Nanobody design against a DUF982 domain-containing protein

Target, a DUF982 domain-containing protein: MNIMPRFSPVRVVRSSTGEIKTVGSADDAWKTLLDDWPADEGNCFMSALLICMEVQLGERSPEEARVAFIDAAMEAGVPLLS

Starting nanobody, numbered sequentially along the chain: QVQLVESGGGLVQAGGSLRLSCTASGRTESIVIMAWFRQAPGKERDRVSAILVTRGITWYHDSVKGRFTISRDNAKNTVYLQMNSLKPEDTAVYYCAAIADEGKEPRTLREYWGQGTQVTVSS

Predicted starting complex, target first:
Amino acid sequence: MNIMPRFSPVRVVRSSTGEIKTVGSADDAWKTLLDDWPADEGNCFMSALLICMEVQLGERSPEEARVAFIDAAMEAGVPLLS
Amino acid sequence: QVQLVESGGGLVQAGGSLRLSCTASGRTESIVIMAWFRQAPGKERDRVSAILVTRGITWYHDSVKGRFTISRDNAKNTVYLQMNSLKPEDTAVYYCAAIADEGKEPRTLREYWGQGTQVTVSS
């Protein structure tokens, strides 16, 4: 069982500070979604949170969390850096 | 660390209603999500509904949307599942789950489960 499931990093710009946060795991994504996310509604937000939870529990692949997180960022208007 | 106690299951006619309750005790301050799952004989366990406890944001499986409502008592560590317009296919053991962010080292989500409560919907 992976203690820290990883995926190819996604960099997000925090709208409140302009700081760049690197998200490289379902744990990083989970914390980012729960901490200082600009919107707390929408299908992509809750789906990403649940998928990140399931990845951390070993029930889903890390890539599913990455995709879901990107979708949530696009839904909320959070800038992504490639 | 976290104990979950479910109640409210039973036998009901199709079209009827039941209300499930799940009360969390122990170290409940770390709970971030509470959820209801169900498992029918020979089937995989499915997530029915979930609530983000800090903000009250809810999620529903498509098969129960519009019929089931998850809610939380802000003053208690209790979640409810109001199940309306019940169908025979809703027959299952319903499990309460709590997801705790106990996030030190190793920081991980922890999953806690209740004992399950049987819901039987007869035609």

All structures were predicted, and the effect of each substitution was inferred from computation rather than measured.

The first trial, I51V/R55M in CDR2, was computed to be strongly unfavorable. In the starting design, the first parent, I51 only grazed target M46, while R55 hydrogen-bonded to the backbone of target L34. Methionine cannot donate that bond, but the variant could not be placed reliably on the target, so neither substitution could be singled out.

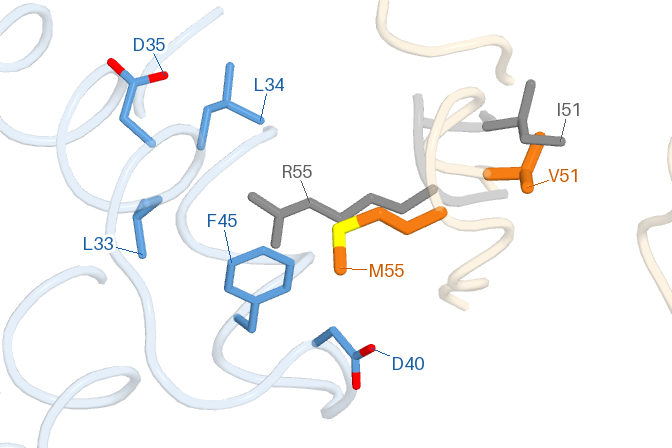
I51V/R55M near target L34, D35 and D40, with old side chains in gray, new ones in orange and target residues in blue. Dashes in these pictures mark polar contacts in a single prediction; only those that persist from model to model count as bonds in the text.

I33F/I99V underperformed in silico. In CDR1, I33 had rested against target W30 and L50, whereas phenylalanine left W30 and spread over M46, L49, L50 and M53. In CDR3, V99 still met target M53. Binder R107 gained a salt bridge to target D27 and a contact with W30, while binder L52 lost target L49. The larger ring may have displaced its neighbor.

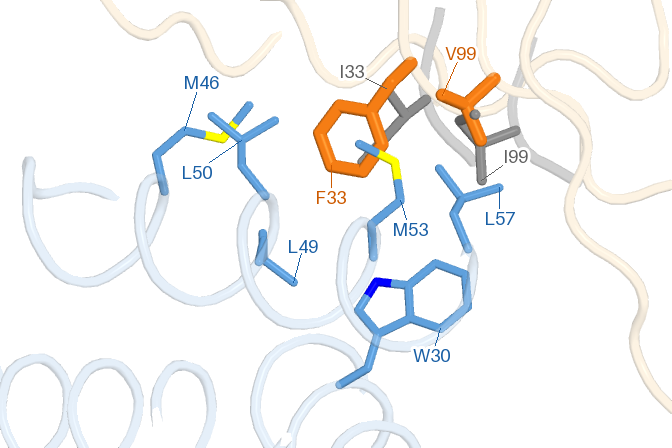
I33F/I99V with target W30, M46, L49, L50 and M53.

For I57R/W59F in CDR2, the predicted effect was strongly negative, and no dependable binding mode emerged. The parent's I57 had lain against target D40, F45 and M46, and its W59 had covered M46 and L50. A charge beside this largely nonpolar patch, a smaller aromatic ring, or both could have been responsible.

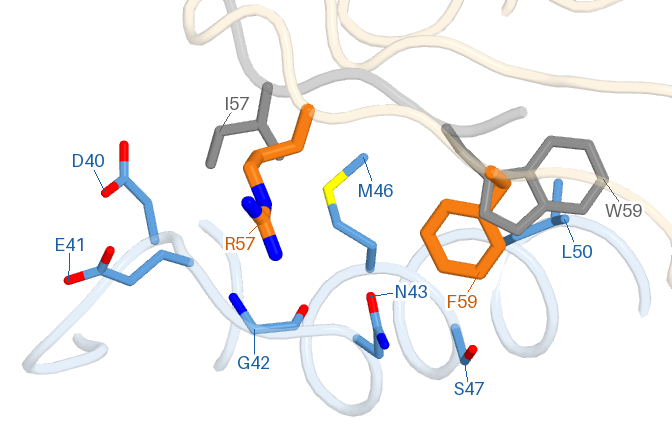
I57R/W59F with target D40, M46, S47 and L50.

L109M in CDR3 was computed to be neutral and was not kept. Leucine had touched target M53 and Q56; methionine held Q56 and traded M53 for W30 and L57. Binder I33 picked up M53, and binder L52 lost target L49. The flexible side chain appeared to redistribute the packing without improving it.

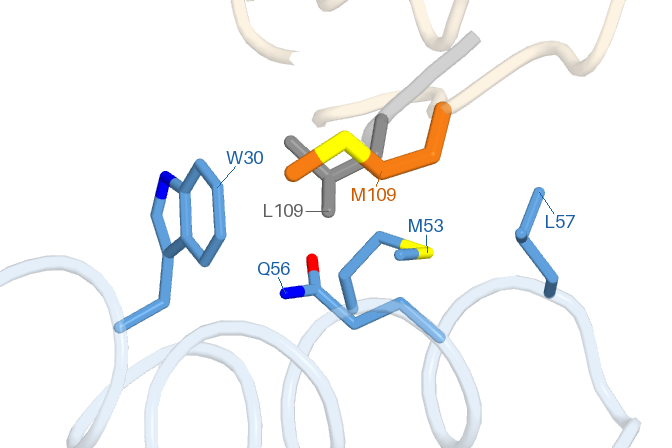
L109M with target W30, M53, Q56 and L57.

I33F/D101N was predicted to weaken binding. F33 again gave up target W30 for a patch comprising M46, L49, L50 and M53. Binder L52 again lost L49, and binder R107 paired with target D27. Neither aspartate nor asparagine at CDR3 position 101 engaged the target consistently. The repeated pattern cast suspicion on phenylalanine, although it was never tested alone.

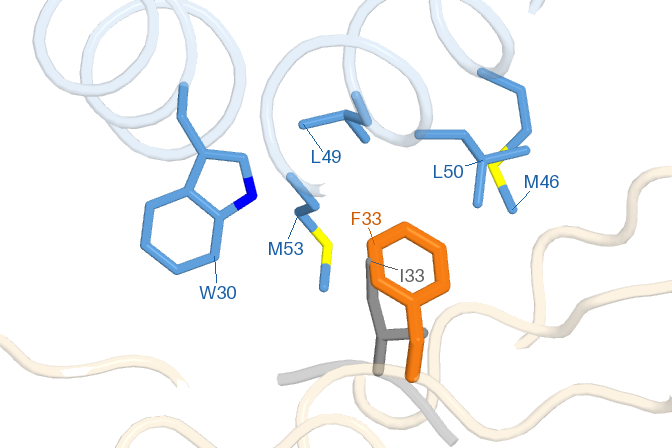
I33F with target W30, M46, L49, L50 and M53.

R55Y/W59V was expected to hurt badly, and the complex could not be modelled with confidence. It removed both the arginine that bonded to the backbone of target L34 and the tryptophan that covered M46 and L50. Valine offers far less surface than an indole ring, which may have left those hydrophobic residues exposed.

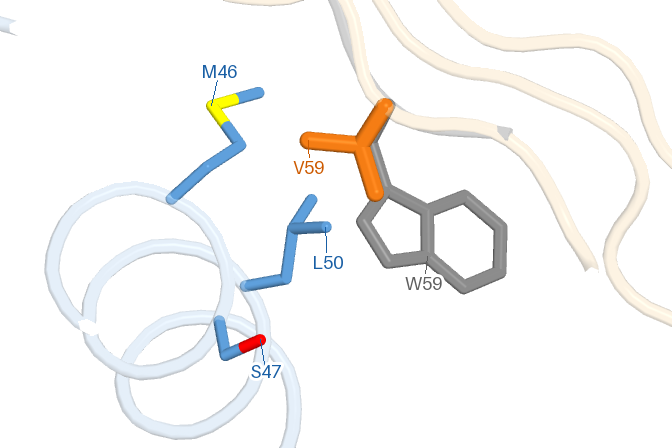
W59V, superimposed on the parent's pose, with target M46, S47 and L50.

D101H/R107Y in CDR3 outperformed the starting design in silico and became the parent. Where aspartate had made no lasting contact, H101 formed a hydrogen bond to target W30. R107 had only brushed target M4, and Y107 found no regular partner. Binder V32 gained target L34, while binder R55 lost its bond to that residue's backbone. Histidine was the likelier contributor, given its new bond, but the two substitutions were not separated.

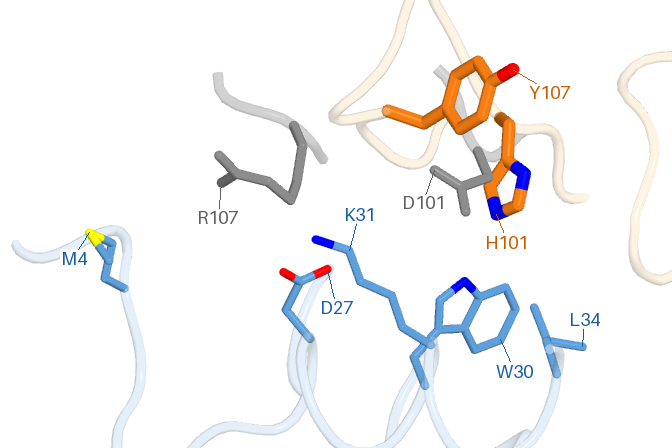
D101H/R107Y with target M4, D27, W30, K31 and L34.

L52V/W59S in CDR2 was computed to be highly unfavorable, leaving no trustworthy model of the complex. L52 had nestled among target L34, F45, M46 and L49, and W59 had lain over M46 and L50. Shrinking both probably stripped too much nonpolar surface from around M46. As in the earlier replacements of W59, a second substitution obscured the tryptophan's own share.

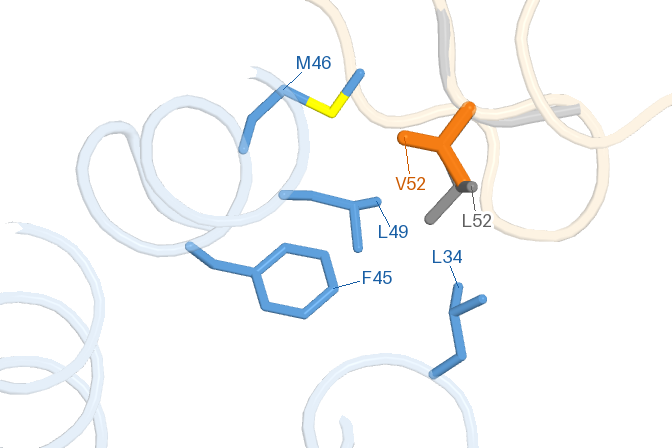
L52V, superimposed on the parent's pose, with target L34, F45, M46 and L49.

The predicted effect of P106I/L109V in CDR3 was negative. Proline had scarcely reached target K31, whereas I106 leaned on it and made a backbone hydrogen bond to target W30. However, V109 retained only W30, losing the contacts leucine had with target M53 and Q56. Valine's shorter reach, or the loss of proline's restraint on the loop, may have outweighed the gains.

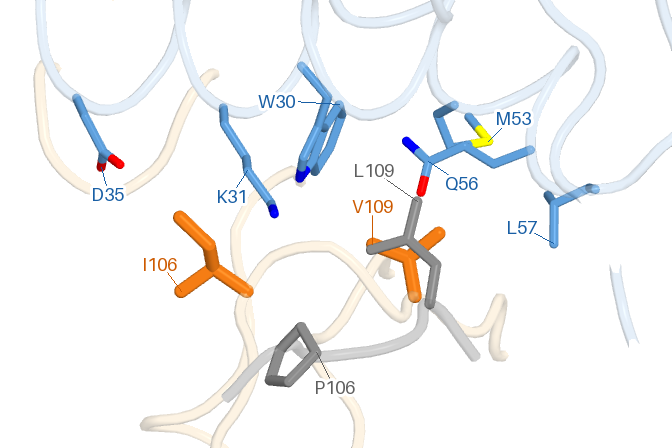
P106I/L109V with target W30, K31, M53 and Q56.

I57S/L109I was predicted to strengthen binding and was carried forward. S57 gave up isoleucine's contact with target F45 but stayed against M46 and formed a hydrogen bond to the backbone of D40, a sensible role for a small hydroxyl beside a target loop. I109 kept leucine's contacts with target W30, M53 and Q56 and added L57. Either change could have supplied the benefit.

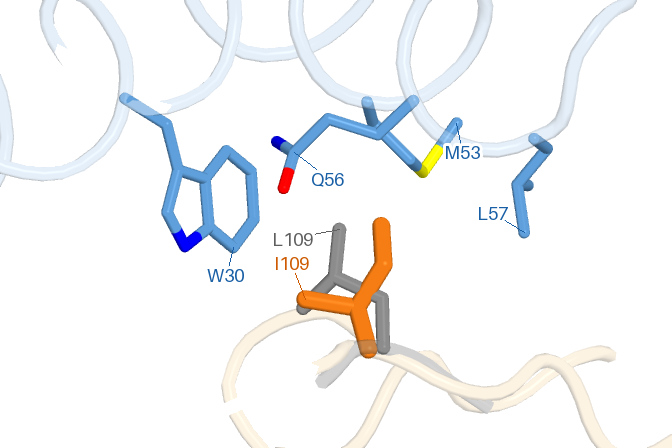
L109I with target W30, M53, Q56 and L57.

S57A/I99A performed about as well as the parent in silico and was not adopted. A57 lost the hydrogen bond and only skimmed target D40, E41, F45 and M46. A99 still reached target M53, while binder I109 slipped off target L57. This suggested that neither the serine's bond nor the bulk of I99 was essential, unless opposing effects cancelled.

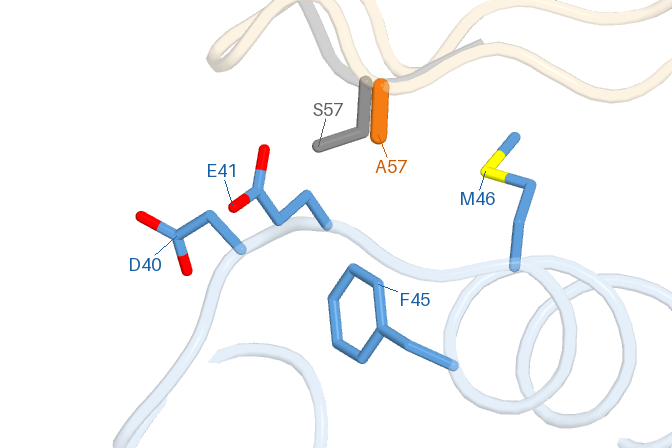
S57A with target D40, E41, F45 and M46.

L52M was computed to be unfavorable. Methionine met the same target residues as leucine, F45, M46 and L49, so the contacts did not explain the result. Leucine's branched, less flexible side chain may simply have fitted the patch better.

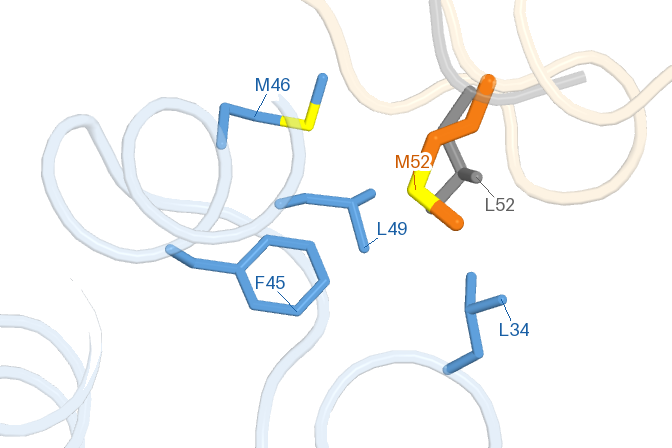
L52M with target L34, F45, M46 and L49.

I109P also underperformed in silico. Proline stayed with target M53, Q56 and L57 but lost W30. Elsewhere, binder V32 lost target L34 and binder L52 lost F45 and L49, although binder I33, R55 and I99 gained M53, L34 and L57, respectively. Such distant changes suggested that proline's constrained backbone had shifted how the whole nanobody sat.

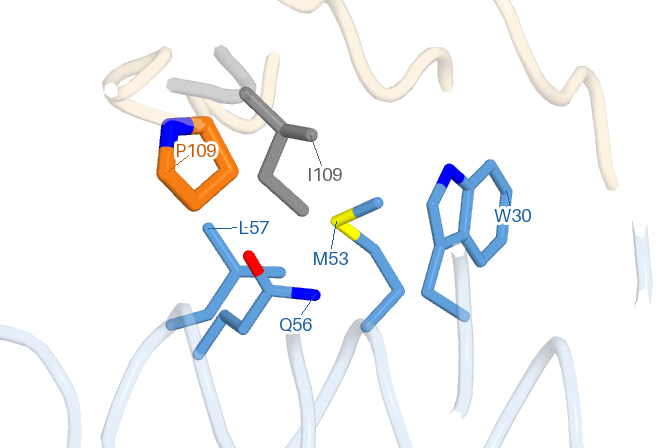
I109P with target W30, M53, Q56 and L57.

E111R in CDR3 was expected to help, and it joined the parent. Glutamate had lain against target L57 with its negative charge close to target E59. Arginine preserved the L57 contact and formed a salt bridge with E59. As this was a lone substitution, turning repulsion into attraction was a well-supported explanation.

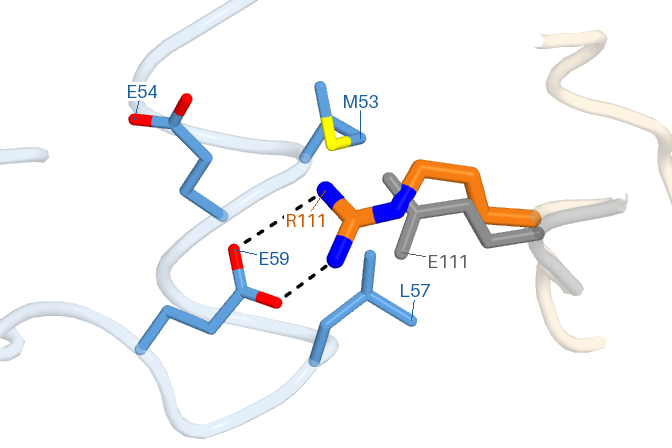
E111R with target M53, E54, L57 and E59.

T58K in CDR2 had no clear predicted effect and was dropped. Threonine and lysine both made only marginal contact with target M46, and binder S57 gained target F45. The position seemed too peripheral for the added charge to matter.

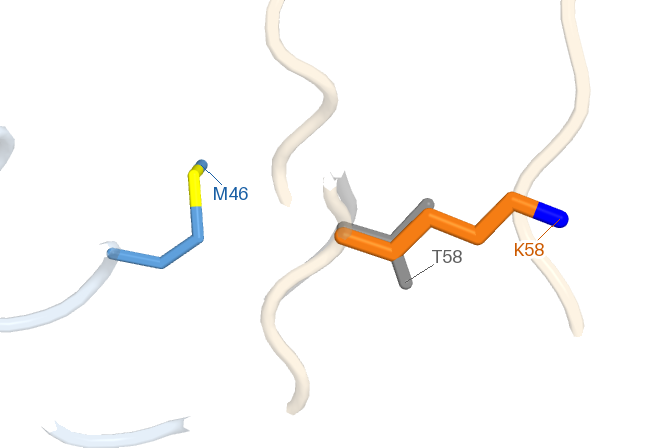
T58K with target M46.

R55S was likewise computed to be neutral, so arginine stayed. In this parent R55 rested against target D40; serine kept that contact and added a hydrogen bond to the D40 backbone. Binder I33 gained target L49, and binder I109 lost target L57. Arginine thus appeared dispensable at this stage, although that did not establish how methionine or tyrosine had behaved in the starting design.

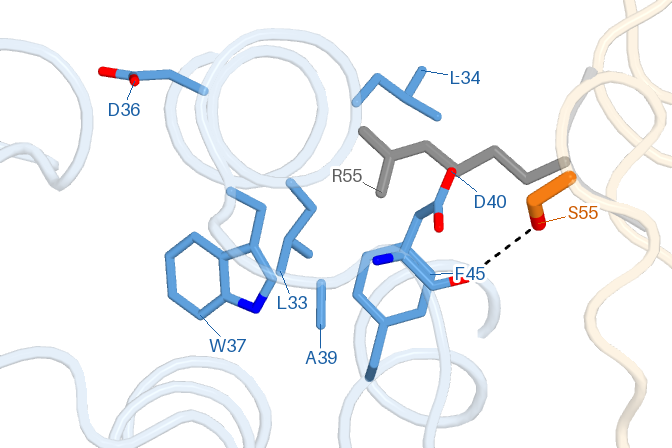
R55S with target L34, D36, W37, A39 and D40.

V32L in CDR1 was predicted to weaken binding. Valine had touched both target W30 and L34, but leucine kept only W30. Binder H101 also lost its hydrogen bond to W30, and a new contact between binder Y107 and target K31 did not compensate. The longer side chain may have disturbed a close fit around the tryptophan.

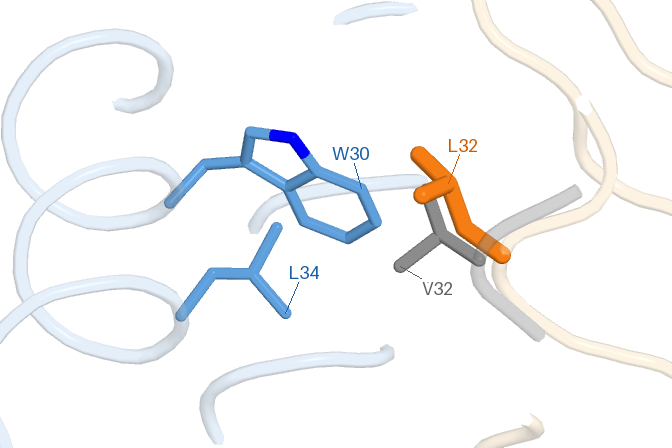
V32L with target W30 and L34.

For L52G/I109L, the predicted effect was negative. Glycine abandoned leucine's hold on target F45 and L49 and hardly reached M46. L109 kept target W30, M53 and Q56 but not L57. Binder W59 also lost a hydrogen bond to target S47 and binder I99 lost W30, while binder S57 gained F45. The missing side chain at 52 was the likelier cause, since position 109 had lost L57 in other trials without penalty.

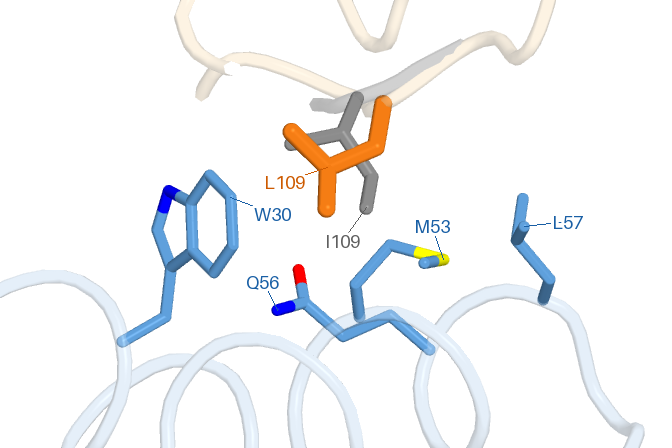
I109L with target W30, M53, Q56 and L57.

The best design overall carried I57S/D101H/R107Y/L109I/E111R. It far outperformed the starting nanobody in silico, and its interface was predicted with confidence.

Final nanobody: QVQLVESGGGLVQAGGSLRLSCTASGRTESIVIMAWFRQAPGKERDRVSAILVTRGSTWYHDSVKGRFTISRDNAKNTVYLQMNSLKPEDTAVYYCAAIAHEGKEPYTIRRYWGQGTQVTVSS

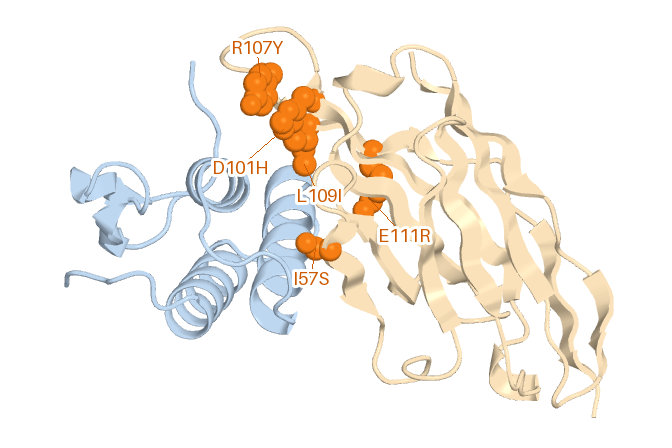
The final complex, with the target in pale blue, the nanobody in pale orange and the side chains that differ from the start as orange spheres.

The predictions favored a binder that covered the target's exposed hydrophobic helical surface with closely fitted side chains. Binder L52 met target F45, M46 and L49, where leucine did better than methionine. W59 covered target M46 and L50 and hydrogen-bonded to S47, with binder I33 and A50 also against L50. Around target W30, the preferred arrangement had a compact valine at binder position 32, isoleucines at 33 and 99, and a hydrogen-bonding histidine at 101. Position 109 suited a medium-sized hydrophobic side chain spanning target W30, M53 and Q56.

At the polar margins, the predictions favored positive charge facing the target's glutamates: R111 paired with E59, and the untested framework residue R47 paired with E54, despite lying near target R60. A small residue sufficed at binder position 57, beside the D40 loop, and positions 55, 58 and 99 each showed some tolerance.

The predictions argued against an acidic residue at 111, leucine at 32, proline at 109 and replacing L52. Paired substitutions also cast doubt on phenylalanine at 33 and valine at 109, and every variant that replaced W59 lost a reliable predicted binding mode.